The target was S-adenosylmethionine decarboxylase proenzyme from Alphaproteobacteria.

Target sequence: MKKIALRNSDARRNSHSHGTETHPNGWTHARESSVEHKPCVDKSEAHPTAKTSIAFNDNADYDGFVEREGLRFAGTHLILDLWQASNLDNLEIVENALRQATEAAGATLLSIDLHSFTPTGGITGVGILAESHISIHTWPEHAYAALDIFMCGKASPHKAIDVLRLAFTPGKLVLAEHKRGLMP

Starting minibinder sequence: SDGRIYTLDEVLLMMMAYFQREYGSGGKLVIEPDKVEFHYKGEVAIFKIKSANALKDQFDEFKAAR

A model of the two together, with the target as the first chain:
């Protein structure tokens, strides 16, 4: 069964290359019970976040999918390649960019973790969101960064792109978008 | 055009939303300081960024011609 290709076949190309009510997506999501995990704001516990209990979520009667412009899907996944980029070895700038990108998209940051590597200063990092995630991995020696942003719900991940452009000043930005869970 | 003055970010957002709707996950936008390229299955459409409104006009012409 084809789904995305069929949808696109309705659009004319230049001559030459799929009820419920609208509901707040995802956030009433079925989670492990009892522990509304907050990001480890209180790190003294080095509290392991591993959970072994089954949560009951009485909000789970929706499929959690979104509907936009005639398509139904679980979430939007952006894949970004930033070329000729700057600030890629600066932990503070990278962290702030991820926080600001999350805010611009209207998403909620639950936790963020970044690591720097020697000798290049490359950074890998992930923000766990209520709406899924944002991640980055940088290669300062190649002036290159790879990001991915996956957001379900009412978040608008495209709004993060301007934040990332301003933070990293790429000479070239390559963007691919995937609607995850796209229904026929 | 409609006479409205657009920012570059507004036009880029319109382009991203349109191309995603019409071409799904099969396309990519390549954004450089002076141009935007849309790449789909080996084909390339190129839009020059002389100003945000000039980009908007090119984009509107592209939509009308497909």
């Amino acid at each position: 069964m084809k789904k995305i290709a069929l949808r696109n076949s309705d659009a004319r190309r230049n001559s030459h290359s799929h009820g419920t009510e609208t509901h707040p997506n995802g956030w009433t999501h079925a989670r492990e019970s009892s522990v509304e995990h907050k990001p480890c704001v209180d790190k003294s516990e080095a509290h392991p976040t591993a959970k072994t209990s089954i949560a009951f979520n009485d909000n789970a009667d929706y499929d959690g999918f979104v509907e936009r412009e005639g398509l139904r899907f679980a979430g939007t996944h952006l894949i970004l390649d930033l070329w000729q980029a700057s600030n890629l070895d600066n932990l503070e700038i990278v962290e702030n960019a991820l926080r600001q990108a999350t805010e611009a998209a209207g998403a909620t940051l639950l936790s963020i973790d970044l690591h720097s590597f020697t000798p290049t200063g490359g950074i890998t990092g992930v923000g766990i969101l209520a709406e899924s995630h944002i991640s980055i991995h940088t290669w300062p020696e190649h002036a290159y960064a790879a990001l991915d942003i996956f957001m379900c719900g009412k978040a608008s991940p495209h709004k993060a792109i301007d934040v990332l452009r301003l933070a990293f000043t790429p000479g070239k930005l390559v963007l691919a978008e995937h609607k995850r869970g796209l229904m026929p | 055009s409609d006479g409205r003055i657009y920012t570059l970010d507004e036009v880029l957002l319109m382009m991203m939303a349109y191309f995603q709707r019409e071409y799904g996950s099969g396309g990519k936008l390549v954004i450089e300081p002076d141009k935007v390229e849309f790449h789909y299955k080996g084909e390339v459409a190129i839009f020059k960024i002389k100003s945000a409104n000039a980009l908007k006009d090119q984009f509107d012409e592209f939509k009308a011609a497909r």

All structures and outcomes here were predicted by computation, and none was confirmed by experiment.

## Variant 1: G27W

G27W, in the binder's first strand, was predicted to stabilize the complex greatly. Glycine had only grazed the target, whereas tryptophan lay against the target's Leu175 and Glu177 and formed a backbone hydrogen bond with the latter. The binder repositioned, gaining hydrogen bonds from its Gln20 to target Thr76 and from its Ser25 to target Lys179. Replacing flexible glycine with a large aromatic residue probably both steadied the strand and buried more surface. This variant became the parent sequence.

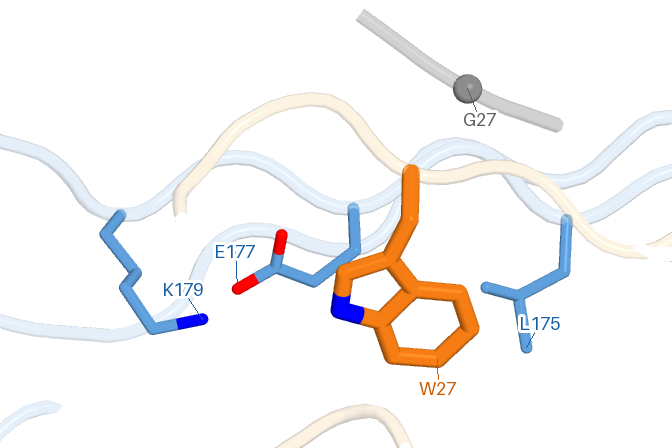
G27W beside target Leu175, Glu177 and Lys179, with the old side chain in gray, the new one in orange and target residues in blue. Throughout, dashed lines are the polar contacts of just the one model drawn; the text follows the consensus of the predictions, so the two can differ.

## Variant 2: L29R

Predicted binding was sharply reduced by L29R, in the same strand, and the mutation was dropped. Leu29 had paired its backbone with target Leu175, but with arginine the binder could not be placed reliably. A long, charged side chain may fit poorly beside this nonpolar part of the target.

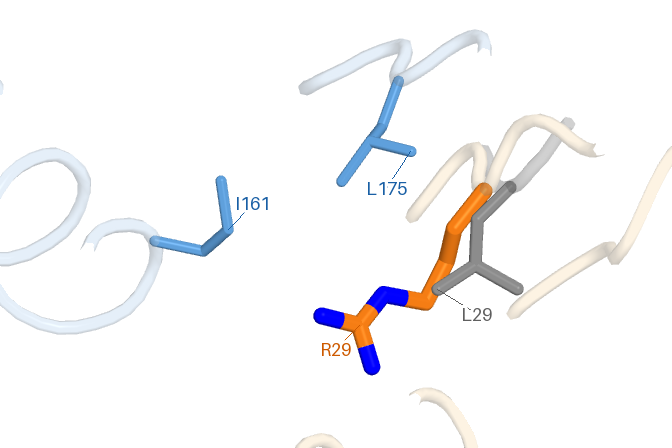
L29R laid onto the parent's pose, with target Ile161 and Leu175.

## Variant 3: I31M

With I31M, farther along the strand, the modelled interface deteriorated severely. Methionine kept both the backbone hydrogen bond and the packing that isoleucine had made with target Leu173. Elsewhere, binder Leu29 gained contact with target Leu175, while the binder's first helix lost contacts with target Thr76, Lys159 and Asp162. Isoleucine's branched shape may help seat the whole binder, and it was retained.

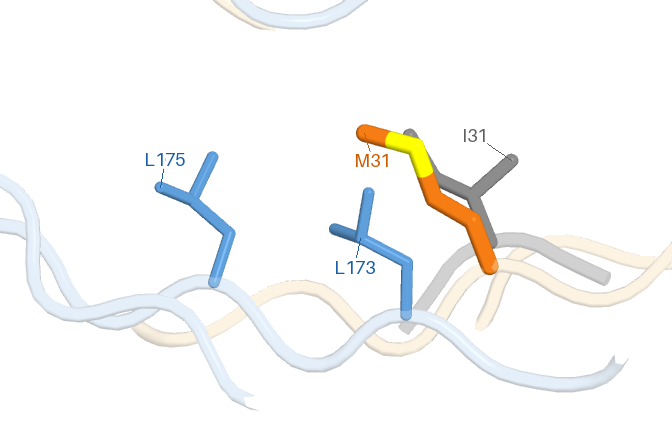
I31M with target Leu173 and Leu175, the old binder laid onto the new pose.

## Variant 4: R21D

R21D, a charge reversal in the first helix, improved predicted binding and joined the parent sequence. Both residues rested against target Glu69, so aspartate brought two negative charges together, and binder Gln20 also lost its hydrogen bond to target Thr76. These changes do not explain the gain, although the target's neighboring Arg68 might favor an acid over another arginine.

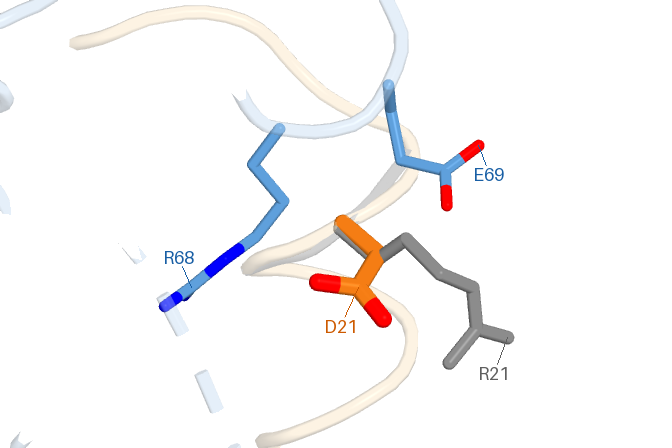
R21D with target Arg68 and Glu69, the old binder laid onto the new pose.

## Variant 5: K48H

K48H, in the third strand, left predicted binding essentially unchanged and was not kept. The binder moved, but neither lysine nor histidine touched the target consistently.

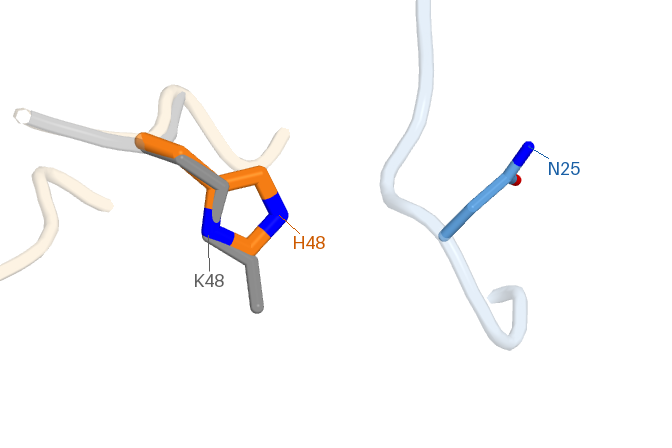
K48H with target Asn25, the old binder laid onto the new pose.

## Variant 6: I31V

I31V was predicted to destabilize the complex strongly, so isoleucine stayed. Ile31 had sat against target Leu173 and bonded to its backbone, whereas the valine variant had no dependable placement. Valine keeps the branching but is a carbon shorter. Together with the methionine result, this suggests that both size and shape mattered here.

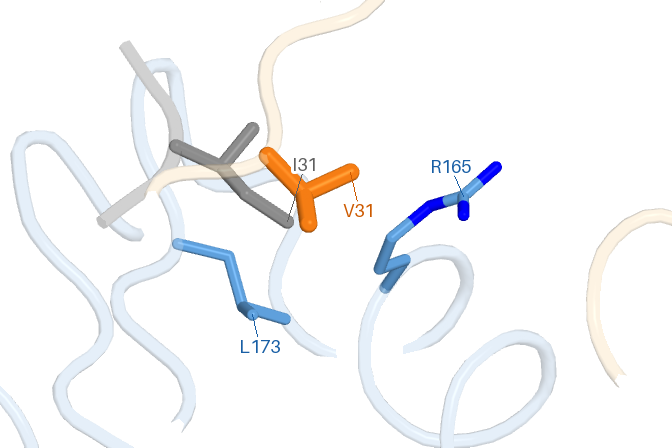
I31V with target Arg165 and Leu173.

## Variant 7: L13P

The modelled interface held about level with L13P, in the first helix. Leucine had contacted target His158 and Lys159, while proline met target Asp162 instead. The helix also gained contacts with target Leu166 and His158 and lost others, including that with target Glu69. Proline usually strains a helix, so these exchanges may have offset a cost. The parent sequence kept leucine.

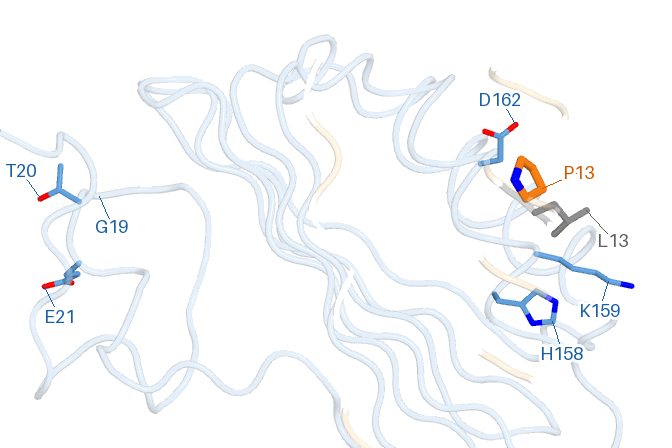
L13P with nearby target residues, including His158, Lys159 and Asp162.

## Variant 8: Q20S

The modelled interface improved with Q20S, near the end of the first helix. Glutamine had bonded to target Lys179 through its backbone alone. Serine kept that bond and added side-chain hydrogen bonds to target Glu177 and Lys179. Its short hydroxyl-bearing side chain apparently suited this charged pair well enough to outweigh hydrogen bonds lost by binder Tyr23 and Trp27. The mutation was carried forward.

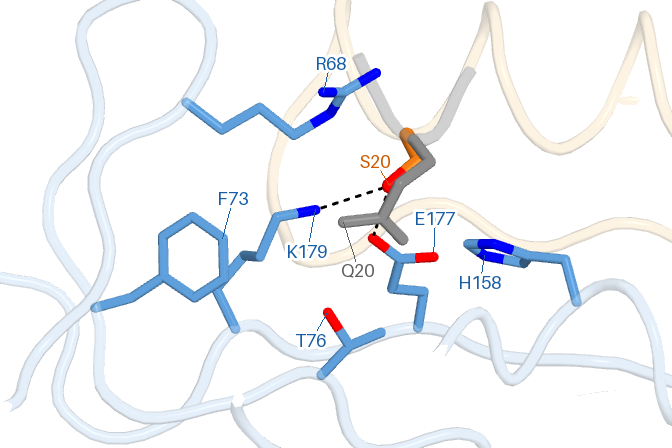
Q20S with surrounding target residues, including Arg68, His158, Glu177 and Lys179.

## Variant 9: S20K

S20K reduced predicted binding relative to the new parent sequence and was discarded. Lysine reached target His158, but it gave up serine's side-chain hydrogen bonds and put a positive charge near target Arg68. The binder resettled and its Tyr23 and Trp27 regained their bonds, which was evidently too little compensation.

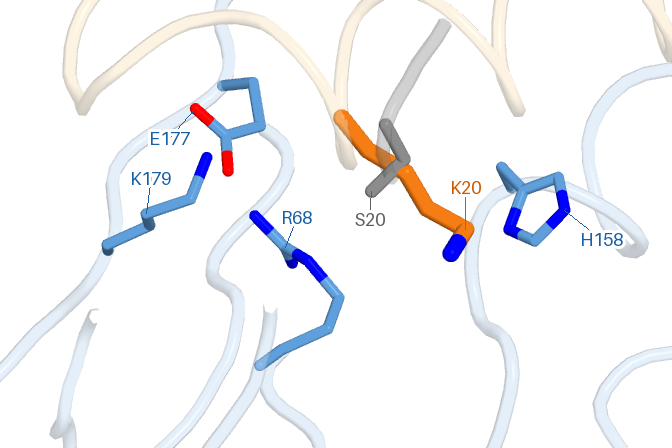
S20K with target Arg68, His158, Glu177 and Lys179.

## Variant 10: S25R

S25R, in the loop between the first helix and strand, was predicted to destabilize the complex. Serine had nestled against target Lys179 and hydrogen-bonded to its backbone. Arginine lay against target Leu182 instead, with the binder displaced. Losing that short polar link was the likely cost, and serine remained.

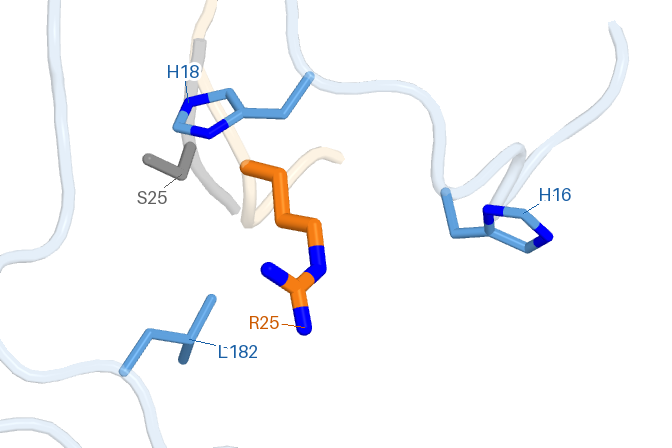
S25R with target His16, His18 and Leu182, the old binder laid onto the new pose.

## Variant 11: D9E

Predicted binding was about the same after D9E, early in the first helix, and the mutation was not adopted. Like aspartate, glutamate sat against the negatively charged target Asp162, but the binder moved and the salt bridge to target Arg165 disappeared. That bridge therefore seemed to contribute little.

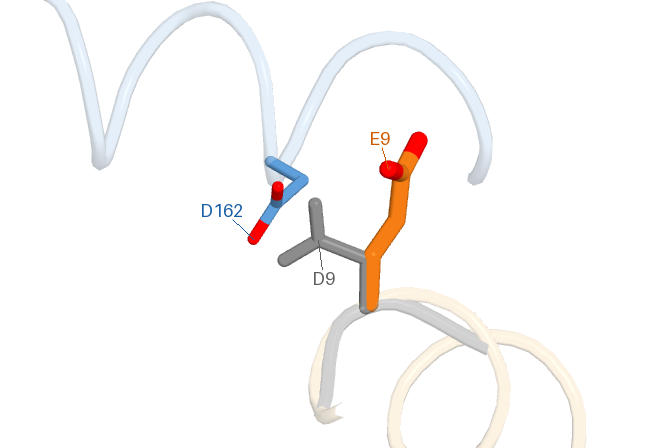
D9E with target Asp162, the old binder laid onto the new pose.

## Variant 12: F19M

F19M made no appreciable difference to predicted binding. Although the binder's placement changed, neither residue at this helix position made lasting contact with the target. Phenylalanine stayed.

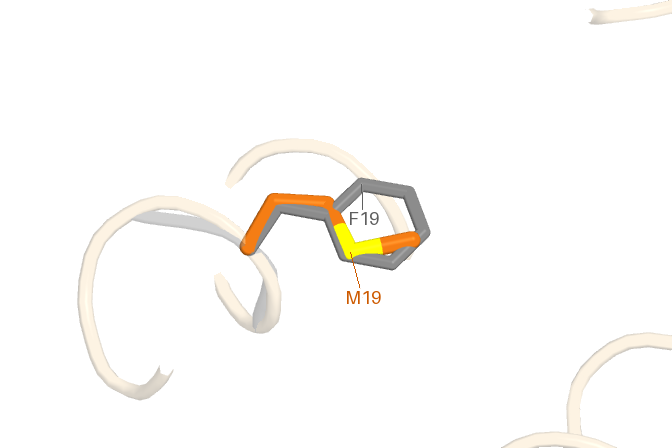
F19M, the old binder laid onto the new pose, with no target residue close enough to draw.

## Variant 13: L12P

The modelled interface deteriorated with L12P, also in the first helix, and the mutation was rejected. Leucine had leaned on target Arg165, which proline scarcely reached, and binder Asp9 lost its salt bridge as the binder moved. Since D9E had shed that bridge without penalty, lost packing or a distorted helix was the likelier cause.

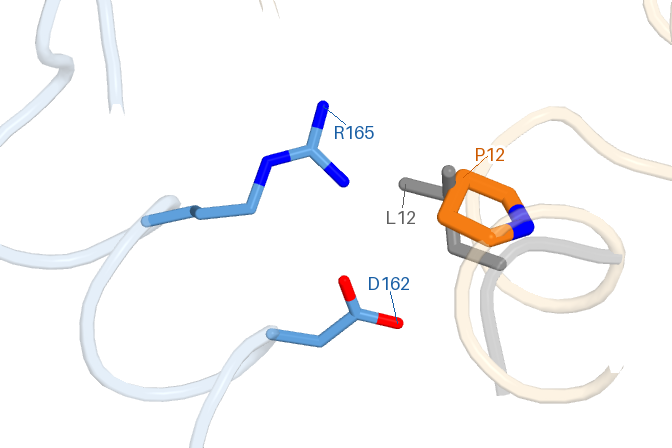
L12P with target Asp162 and Arg165.

## Variant 14: S25T

S25T left predicted binding effectively unchanged. Despite some movement of the binder, threonine preserved serine's contact and hydrogen bond with target Lys179, consistent with a small hydroxyl side chain suiting this loop position. An added contact with target Leu182 brought no evident benefit, and serine was kept.

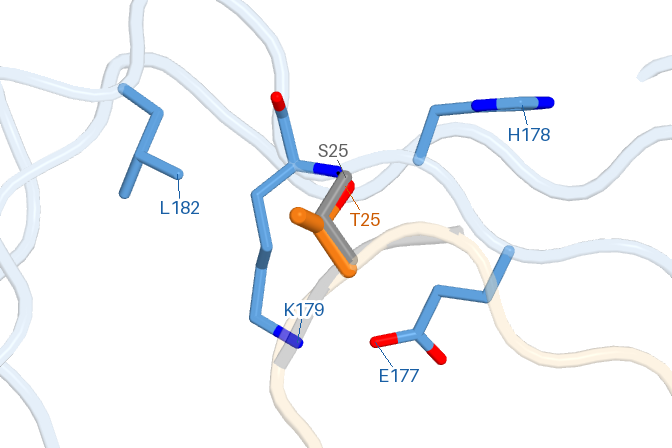
S25T with target Glu177, His178, Lys179 and Leu182.

## Variant 15: D9N

D9N was predicted neither to stabilize nor to destabilize the complex, and it was set aside. In the repositioned binder, neutral asparagine still touched target Asp162, but without aspartate's repulsion there or its salt bridge to target Arg165. The two effects may have cancelled, or both may have been small.

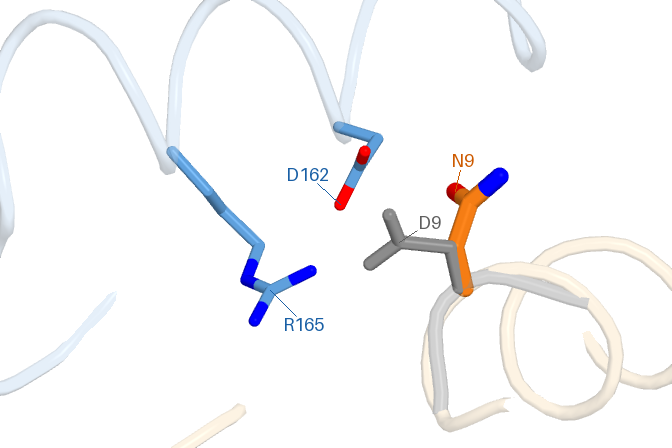
D9N with target Asp162 and Arg165.

## Variant 16: S25M

Predicted binding was reduced by S25M, which was not carried forward. Methionine traded serine's hold on target Lys179 for contacts with target His178 and Leu182. The binder shifted, losing its Asp9 salt bridge and the backbone hydrogen bonds made by its Ser20 and Trp27. As with arginine, extra reach seemed a poor substitute for a hydroxyl.

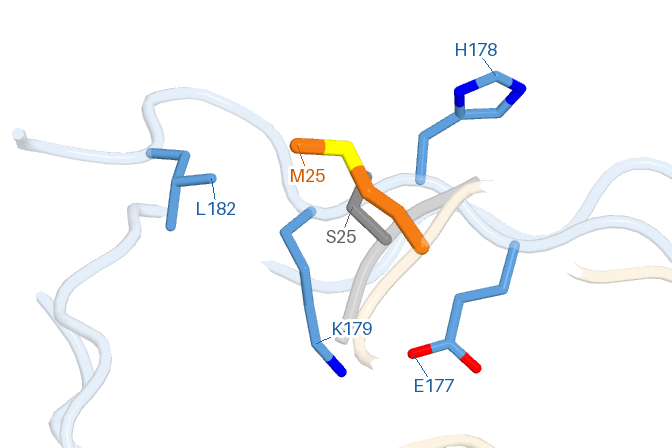
S25M with target Glu177, His178, Lys179 and Leu182.

## Variant 17: K28Y

With K28Y, in the first strand, the modelled interface was no better or worse. Lysine had stretched across target Val174 and Ala176, while tyrosine, with the binder repositioned, met only Ala176. The position appeared somewhat tolerant, and lysine stayed.

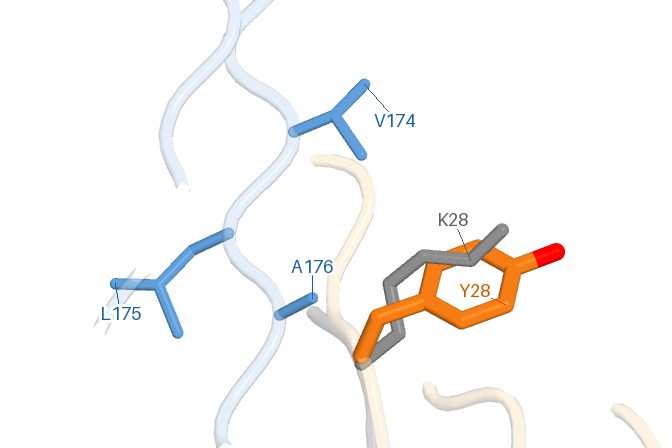
K28Y with target Val174, Leu175 and Ala176.

## What the predictions favor

The best design was variant 8, which carried Q20S/R21D/G27W and had greatly improved predicted binding over the start.

Final sequence: SDGRIYTLDEVLLMMMAYFSDEYGSGWKLVIEPDKVEFHYKGEVAIFKIKSANALKDQFDEFKAAR

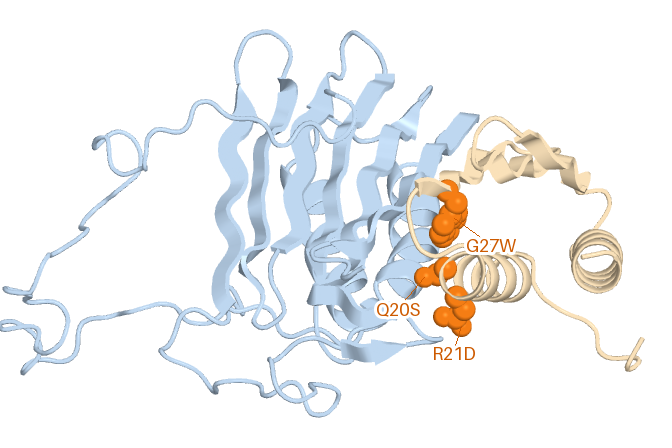
The final complex, with the target in pale blue, the binder in pale orange and the Q20S/R21D/G27W side chains as orange spheres.

The predictions favor a binder strand whose backbone pairs with target Leu173, Leu175 and Glu177. On that binder strand they prefer bulky tryptophan to glycine at 27, nonpolar leucine to arginine at 29, and isoleucine at 31, where even methionine and valine were very costly.

Around target Glu177 and Lys179, they favor small hydroxyl side chains: serine at binder position 20, and serine or threonine at 25. Aspartate is preferred to arginine at binder position 21, and in the final model it formed a salt bridge with target Arg68 despite lying beside target Glu69.

The binder's helix supplied nonpolar contacts, with Leu12 against target Arg165 and Met16, which was never varied, against target His158 and Ile161. Binder positions 9, 13, 19, 28 and 48 tolerated the substitutions tried. The predictions argue against proline at 12, long side chains at 20 or 25 and, most strongly, disturbing the hydrophobic residues at 27, 29 and 31.